Reshaping an antibody against a bacterial enoyl-CoA hydratase

We begin with an antibody Fv that sits mainly across surface loops of its target, the (R)-specific enoyl-CoA hydratase of Aeromonas caviae. Every structure here is a computed model, and every effect on binding is predicted from those models rather than measured.

Target: SAQSLEVGQKARLSKRFGAAEVAAFAALSEDFNPLHLDPAFAATTAFERPIVHGMLLASLFSGLLGQQLPGKGSIYLGQSLSFKLPVFVGDEVTAEVEVTALREDKPIATLTTRIFTQGGALAVTGEAVVKLP

Starting design: VH: QVQLVQSGAEVKKPGASVKVSCKASGYTSTRYFMNWMRQAPGQGLEWMGWISLENGKTTYADKFQGRVTFTLDTSISTAYMELSRLRSDDTAVYYCARGDPELDYLPGALGIWGQGTLVTVSS VL: DVVMTQSPLSLPVTLGQPASISCRSSQSLLFYFDRNFLHWYLQKPGQSPQLLIYLASDRFSGVPDRFSGSGSGTDFTLKISRVEAEDVGVYYCMQRLGLPGTFGQGTKLEIK

Backbone model:
């Protein structure tokens, strides 16, 4: 690869998922859990309001990896995820990826992947492995 | 910083109604519910219900269903609680409370409280 | 409704000594994200309640580290490692797993 990648390099993306985006993801994923879609149902739970699908939040990592760091031509090889906090429908989140390892023998990078709530708390954490372009 | 300022103390006779206001100042968001609690003299806290600041939908605790009404006036950032057909055992301090922006993921942890409104029901 | 039971209801403590307050719920408060939806409030004399501990163990902003929460499921404990005069008041546990949210009866902490 001609790309100059360094351990510690980061990229970020902020996005707001509204009811329309959540409904679209429900249709695409077949996940119609009322916790995501029905305010009356959500109000009866500890969350009080509908929450964004954990997998929809994680989809921002695909955008970051494929568009920014490492960028176009990257091939997504693996992903681990832990969901730590809810994100409410309508809130803005910030996704971040950070290069944590670069293999010497192959064009493969390992990145920490995180989602922060609107208030800066860690909602999703995990690790991605990508093949560099 | 959100602050909740409640209306002043009231003295009422049995059978009357009371309307307590709760005005929000500072940064305000419609994503929260305004909760109402009361505390009779020498007693613990009791949840009365809530109103969505987003759409005005209400949920009332069973004990108060039929006697309490929550409303909003969004033009002045004020929530109201009206309790009707008052009895002497409705004597209490009434509080409004909501989630704190510092815990935006946990709105049920009530970090912002009004100062309380004493309602005394006596003949 | 989830019943929250506190003990003791009255807690006289010597300044500088530890204090411990128990809270039991009628059903498990453990929920998503492996967290317990149990919160502690302090109501100082003449004041409205203030949030002290959330999710059983996390201190709210500005709360001194002498306050700690522990427990899981149905049994929870609030501890004060060294009681100070400003700690006087009534302590409430509260669950908000869903509706209705419910409070314990309160524990009145006093300096003896």
């Amino acid at each position: 690869s001609a790309q100059s990648l360094e351990v510690g390099q980061k990229a970020r993306l902020s996005k707001r998922f509204g009811a329309a985006e959540v409904a679209a993801f429900a249709a695409l994923s077949e996940d119609f859990n009322p916790l995501h879609l029905d305010p009356a149902f959500a109000a009866t739970t500890a969350f009080e309001r509908p929450i964004v699908h954990g997998m929809l939040l994680a989809s921002l990592f695909s955008g970051l990896l494929g568009q920014q760091l490492p960028g176009k031509g990257s091939i997504y090889l693996g992903q681990s995820l832990s969901f730590k906090l809810p994100v409410f429908v309508g809130d803005e989140v910030t996704a971040e990826v950070e290069v944590t390892a670069l293999r010497e023998d192959k064009p493969i990078a390992t990145l920490t992947t995180r989602i922060f709530t609107q208030g800066g708390a860690l909602a999703v954490t995990g690790e991605a492995v990508v093949k560099l372009p | 910083q959100v602050q909740l300022v409640q209306s002043g103390a009231e003295v009422k006779k049995p059978g009357a109604s009371v309307k307590v206001s709760c005005k929000a100042s500072g940064y305000t968001s419609t994503r929260y519910f305004m909760n109402w609690m009361r505390q009779a003299p020498g007693q613990g806290l009791e949840w009365m219900g809530w109103i969505s600041l987003e759409n005005g939908k209400t949920t009332y605790a069973d004990k108060f269903q039929g006697r309490v009404t929550f409303t909003l006036d969004t033009s002045i950032s004020t929530a109201y609680m009206e309790l009707s057909r008052l009895r002497s055992d409705d004597t209490a301090v009434y509080y409004c409370a909501r989630g704190d922006p510092e815990l935006d993921y946990l709105p049920g942890a009530l970090g912002i409280w009004g100062q309380g409104t004493l309602v005394t029901v006596s003949s | 409704d989830v019943v929250m039971t506190q003990s003791p209801l009255s807690l006289p403590v010597t300044l500088g000594q530890p204090a411990s307050i128990s809270c039991r719920s009628s059903q498990s408060l453990l929920f998503y994200f492996d967290r317990n939806f149990l919160h502690w409030y302090l109501q100082k004399p003449g004041q409205s309640p203030q949030l002290l501990i959330y999710l059983a163990s996390d201190r709210f902003s500005g709360v001194p580290d002498r306050f700690s929460g522990s427990g899981s499921g149905t049994d929870f404990t609030l501890k004060i490692s060294r009681v100070e005069a400003e700690d006087v008041g009534v302590y409430y546990c509260m669950q908000r797993l869903g509706l209705p949210g419910t409070f314990g009866q309160g524990t009145k902490l006093e300096i003896k």

Numbering runs sequentially along each chain, without an antibody scheme. Look first at target E48. Heavy-chain F33, W50 and P107 surround it, the backbone of heavy-chain G108 hydrogen-bonds to it, and light-chain R96 pairs with its charge. Next door, light-chain F31, Y32 and F33 gather around target F47, while heavy-chain Y105 rests on target L85, P86 and A121. Heavy-chain R31 contacts target R49 and forms a salt bridge with target D91. Each trial starts from the best design so far, which we call the baseline.

Trial 1. Heavy-chain W50F/G108Y is predicted to bind far worse, so the baseline stays. Both original residues contact target E48, one through its ring and one through its backbone. The variant cannot be placed reliably, so we can only suspect that tyrosine crowds this site or that the smaller ring covers it poorly.

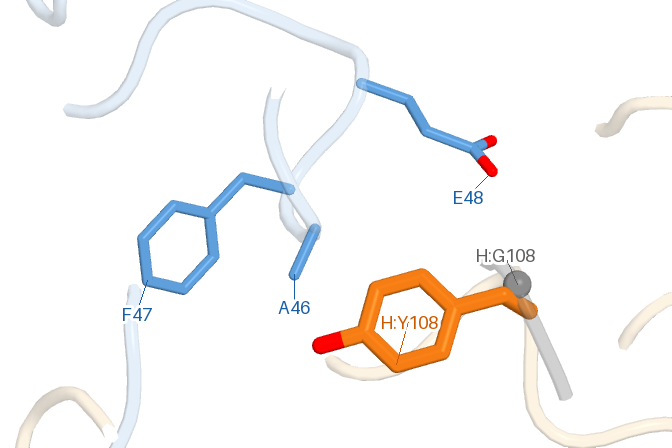
Heavy-chain G108Y beside target A46, F47 and E48, with the old residue gray, the new one orange and the target blue. Each close-up shows one of several predicted models, with close polar atoms joined by dashes; only those that persist from model to model count as bonds in the text.

Trial 2. Heavy-chain F33N/E54D ranks higher and becomes the baseline. Where phenylalanine lies against target E48, asparagine hydrogen-bonds to both E48 and R49, although heavy-chain R31 stops packing against that arginine. Neither acid at position 54 makes a lasting contact. A polar amide beside two charged residues is the likelier explanation, but the substitutions are not separated.

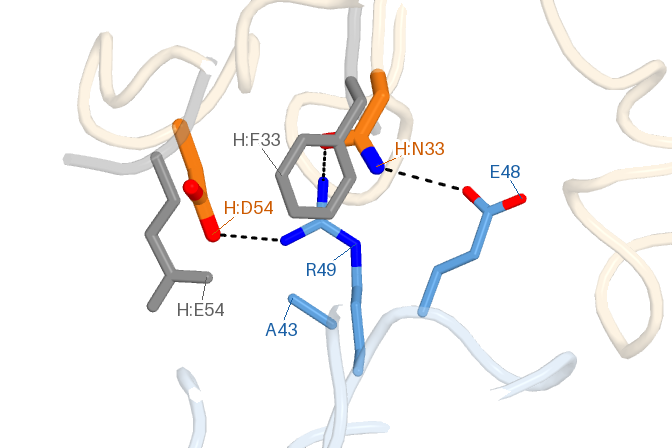
Heavy-chain F33N/E54D with target A43, E48 and R49.

Trial 3. Heavy-chain N33Y/L53P with light-chain F33Y/D58N ranks about the same and is not kept. Heavy-chain Y33 trades hydrogen bonds for packing against target E48 and R49, and heavy-chain P53 grazes R49. Light-chain Y33 keeps the phenylalanine's partners, while light-chain N58 stays out of contact. New hydrogen bonds from heavy-chain T30 and D104 may offset those lost.

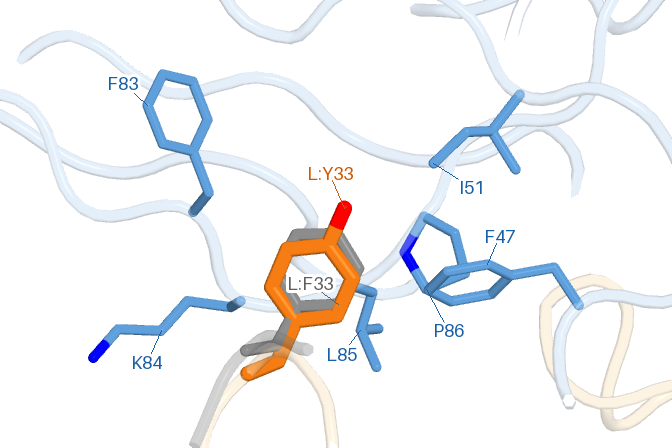
Light-chain F33Y among target F47, I51 and F83 through P86.

Trial 4. Heavy-chain R31K/Y32F/P101E with light-chain R35F is predicted to boost binding, and we carry all four forward. At heavy-chain 31, a backbone hydrogen bond to target R49 gives way to packing against it and a renewed salt bridge with target D91, which may compensate for the neighboring positive charges. Light-chain F35 brushes target K84 and L85, while heavy-chain F32 and E101 have no stable partners. Target F47 exchanges light-chain F31 for F37. No single substitution can claim the gain.

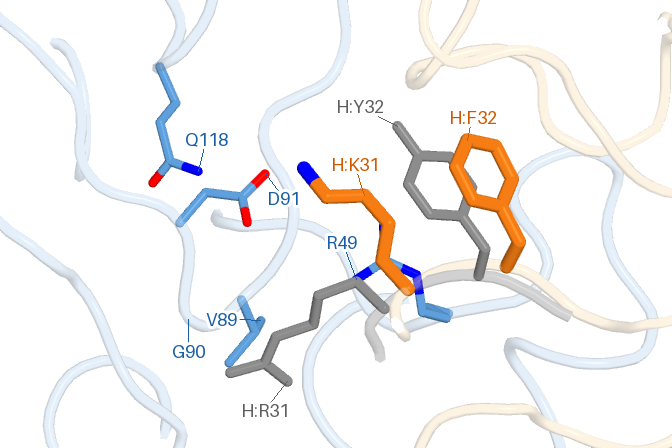
Heavy-chain R31K/Y32F with target R49, D91 and Q118.

Trial 5. With heavy-chain D104P/A109V, predicted binding is essentially unchanged, and the baseline stands. Proline, like aspartate, only skims target F88, and position 109 remains off the interface. A few hydrogen bonds appear elsewhere without evident benefit. In this baseline, the acid at 104 seems dispensable.

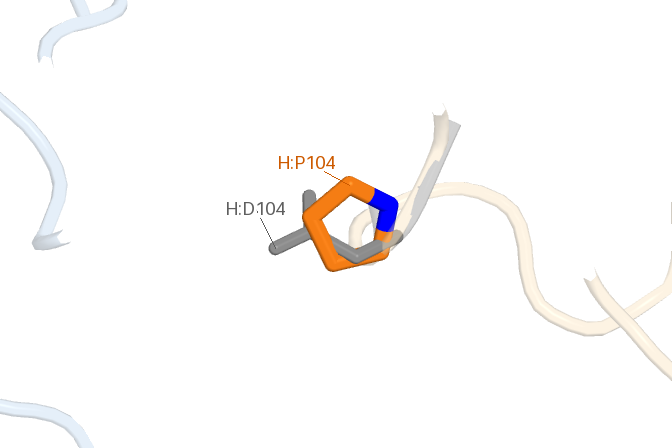
Heavy-chain D104P, with no target residue near enough to draw.

Trial 6. Heavy-chain Y105I/P107E/G108H with light-chain G98N ranks far lower and is discarded. In the baseline, those heavy-chain residues cover target L85, P86, F47 and E48, while light-chain G98 grazes target T44. The variant has no dependable modelled pose. Losing an aromatic ring and placing an acid near target E48 are both plausible costs.

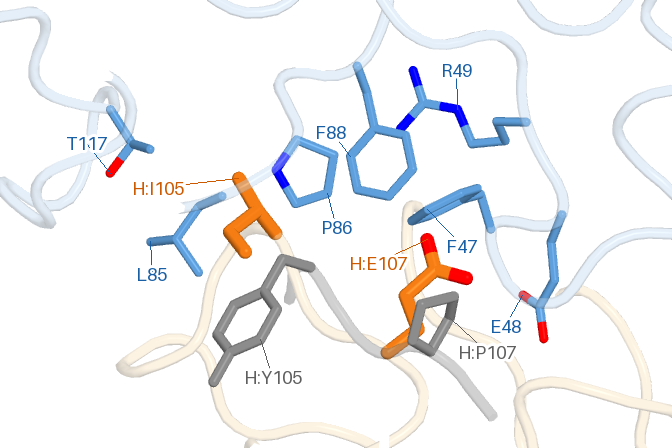
Heavy-chain Y105I/P107E with target F47, E48, L85, P86 and F88.

Trial 7. Heavy-chain N33F/E101D/D104S/A109I is predicted to diminish binding, so we set it aside. Restoring phenylalanine replaces the hydrogen bond to target E48 with packing against A43 and E48. The new serine's backbone bonds to target R49, and positions 101 and 109 remain unengaged. The antibody also shifts, taking heavy-chain Y105 off target L85 and P86. This fits a preference for asparagine at 33, though the shift may matter as much.

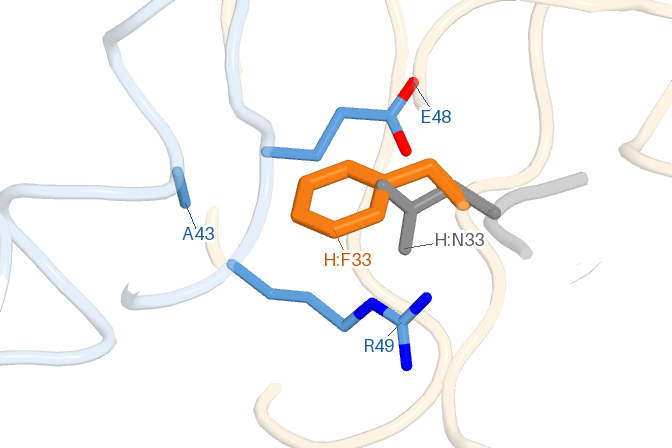
Heavy-chain N33F beside target A43, E48 and R49.

Trial 8. Heavy-chain N33F/D104S/G108S with light-chain G98T is predicted to bind far worse and is dropped. Target E48 loses its hydrogen bonds from both heavy-chain 33 and 108. Light-chain 98 leaves target T44, and its neighbor L97 loses a backbone hydrogen bond with target A46. Heavy-chain S104 again bonds to target R49, apparently too little to repay those losses.

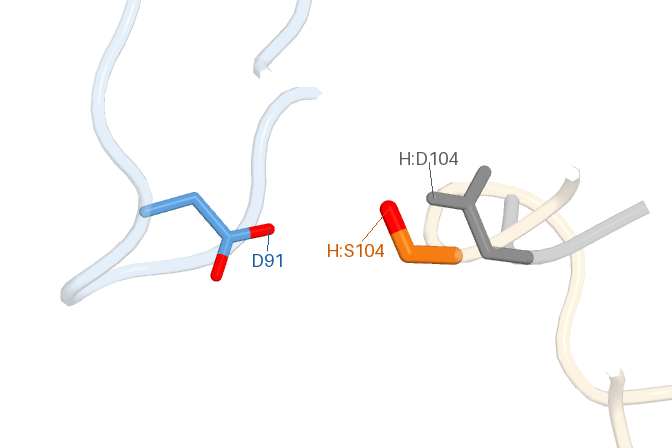
Heavy-chain D104S with target D91.

Trial 9. Combine heavy-chain W50K/P107K with light-chain Y32A/F33M, and the design ranks far lower, leaving the baseline in place. All four original side chains are rings that contact target F47, E48 or both. No trustworthy pose emerges, but the result suggests that positive charges near the glutamate cannot make up for so much lost packing.

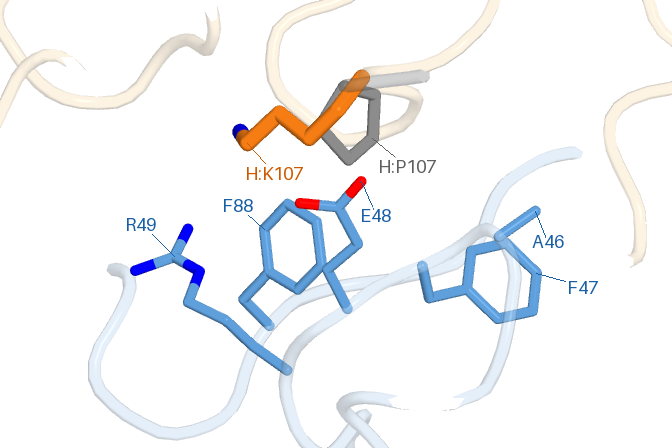
Heavy-chain P107K with target A46 through R49 and F88.

Trial 10. Heavy-chain D104P/G108S ranks lower and is not retained. Serine gives up the glycine's backbone hydrogen bond to target E48 for glancing contact with A46 and E48. Proline only brushes target R49 and F88, and heavy-chain W50 comes away from target A43. Little seems to replace the missing bond.

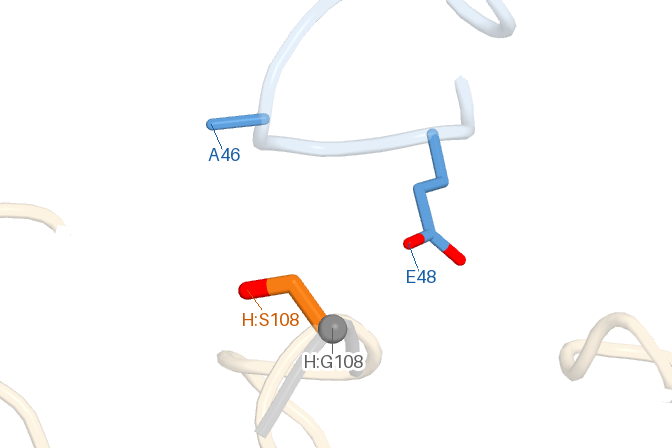
Heavy-chain G108S beside target A46 and E48.

Trial 11. Heavy-chain G108S with light-chain F31K is predicted to bind better, and both enter the baseline. Serine again gives up the bond to target E48, and light-chain 31 has no steady partner before or after, so the local contacts do not explain the gain. Elsewhere, though, heavy-chain D104 gains hydrogen bonds to target T117 and the G119 backbone, and heavy-chain Y105 regains target A121. Perhaps the loop settles in a way that aspartate can exploit and the previous trial's proline cannot. The lysine may also contribute.

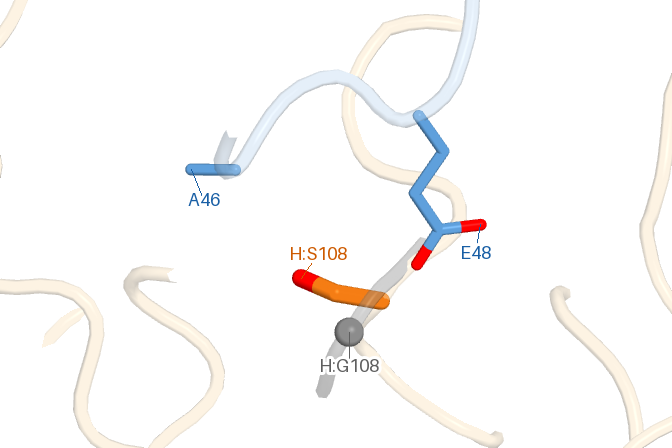
Heavy-chain G108S with target A46 and E48.

Trial 12. Heavy-chain P107M with light-chain F33M/F35D/L99I is predicted to diminish binding sharply, and the baseline holds. Beforehand, the proline meets target E48 and F88, both phenylalanines lie on the patch around target L85, and the leucine skims target A43 and T44. The variant's placement is uncertain. Flexible methionines may fit less snugly than rings, and aspartate is probably a poor neighbor for a hydrophobic patch.

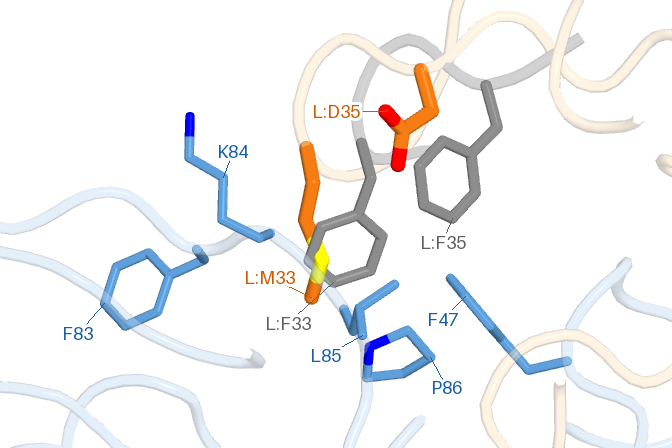
Light-chain F33M/F35D with target F47 and F83 through P86.

Trial 13. Heavy-chain W50K/Y105M with light-chain L97H/L99N ranks far lower and goes no further. Notice that lysine does form a salt bridge with target E48, and methionine still reaches target L85 and P86. But light-chain H97 loses the backbone bond to target A46, heavy-chain D104 loses its hydrogen bonds, and light-chain N99 hardly meets the target. An added charge pair apparently cannot outweigh the wider disruption.

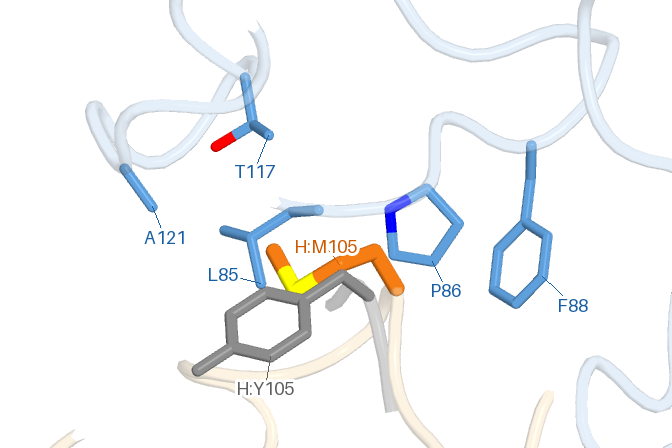
Heavy-chain Y105M with target L85, P86, F88, T117 and A121.

Trial 14. For heavy-chain N33K/Y105M with light-chain F33E/L99Y, the prediction is far worse binding, so we keep the baseline. These substitutions remove the amide bonded to target E48 and two rings lying on target L85 and P86, while enlarging a residue near target T44. With no reliable pose, the cause is open, though burying glutamate against target F47 and F83 would probably be costly.

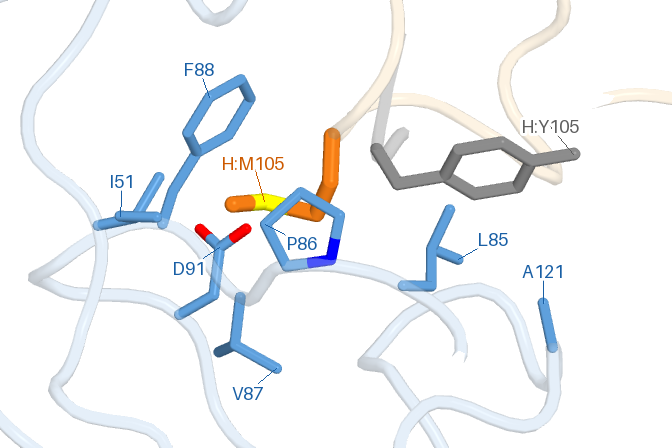
Heavy-chain Y105M with target L85 through F88 and A121.

Trial 15. Light-chain F33W/G98S is predicted to bind worse and is not adopted. Tryptophan reaches target I51 and hydrogen-bonds to the F83 backbone, but gives up K84 and L85. Light-chain F35 also leaves target L85, heavy-chain D104 loses target T117, and serine lacks the glycine's faint contacts with target T44 and T45. The larger ring may unsettle its neighbors, although the serine could share the blame.

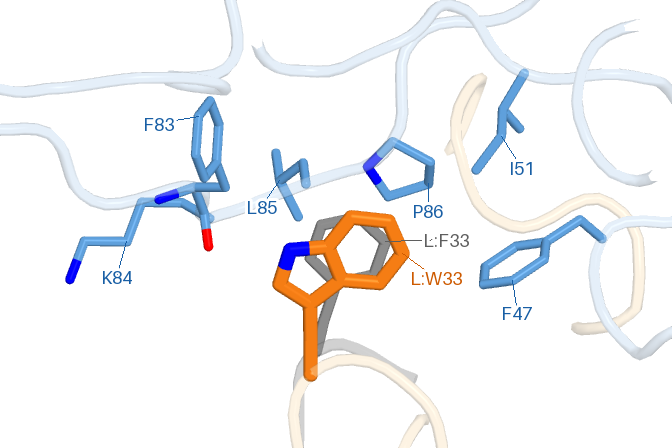
Light-chain F33W among target F47, I51 and F83 through P86.

The best design is therefore the one from trial 11, carrying heavy-chain R31K/Y32F/F33N/E54D/P101E/G108S and light-chain F31K/R35F. It ranks far higher than the start, with moderate confidence in its modelled interface.

Final design: VH: QVQLVQSGAEVKKPGASVKVSCKASGYTSTKFNMNWMRQAPGQGLEWMGWISLDNGKTTYADKFQGRVTFTLDTSISTAYMELSRLRSDDTAVYYCARGDEELDYLPSALGIWGQGTLVTVSS VL: DVVMTQSPLSLPVTLGQPASISCRSSQSLLKYFDFNFLHWYLQKPGQSPQLLIYLASDRFSGVPDRFSGSGSGTDFTLKISRVEAEDVGVYYCMQRLGLPGTFGQGTKLEIK

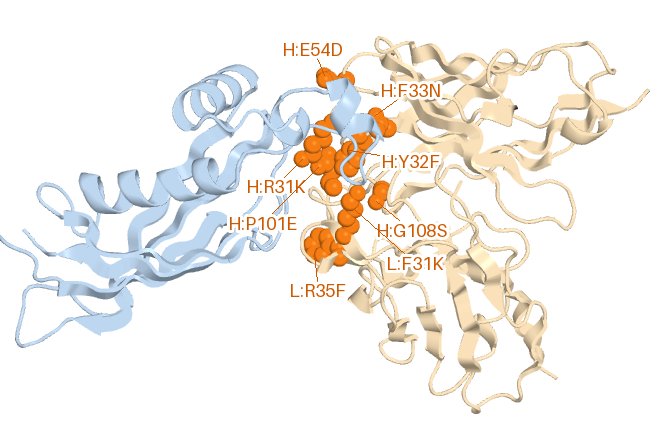
The final complex, with the target pale blue, the binder pale orange and side chains that differ from the start as orange spheres.

So what does this target want? Around target E48, the predictions favor a hydrogen-bonding amide at heavy-chain 33, packing from heavy-chain W50 and P107, and a positive charge at light-chain 96. Across target F47 and F83 through P86, they favor aromatic rings: light-chain Y32, F33, F35 and F37, and heavy-chain Y105. Tyrosine also appears tolerated at light-chain 33. Polar links complete the interface, from heavy-chain K31 to target D91, heavy-chain D104 to target T117 and G119, and the light-chain L97 backbone to target A46.

The predictions disfavor designs that replace the central rings with charged or flexible side chains, or put a bulky residue at heavy-chain 108. Every trial combines substitutions, so these preferences are inferences, and even a small serine at 108 ranks higher or lower depending on what accompanies it.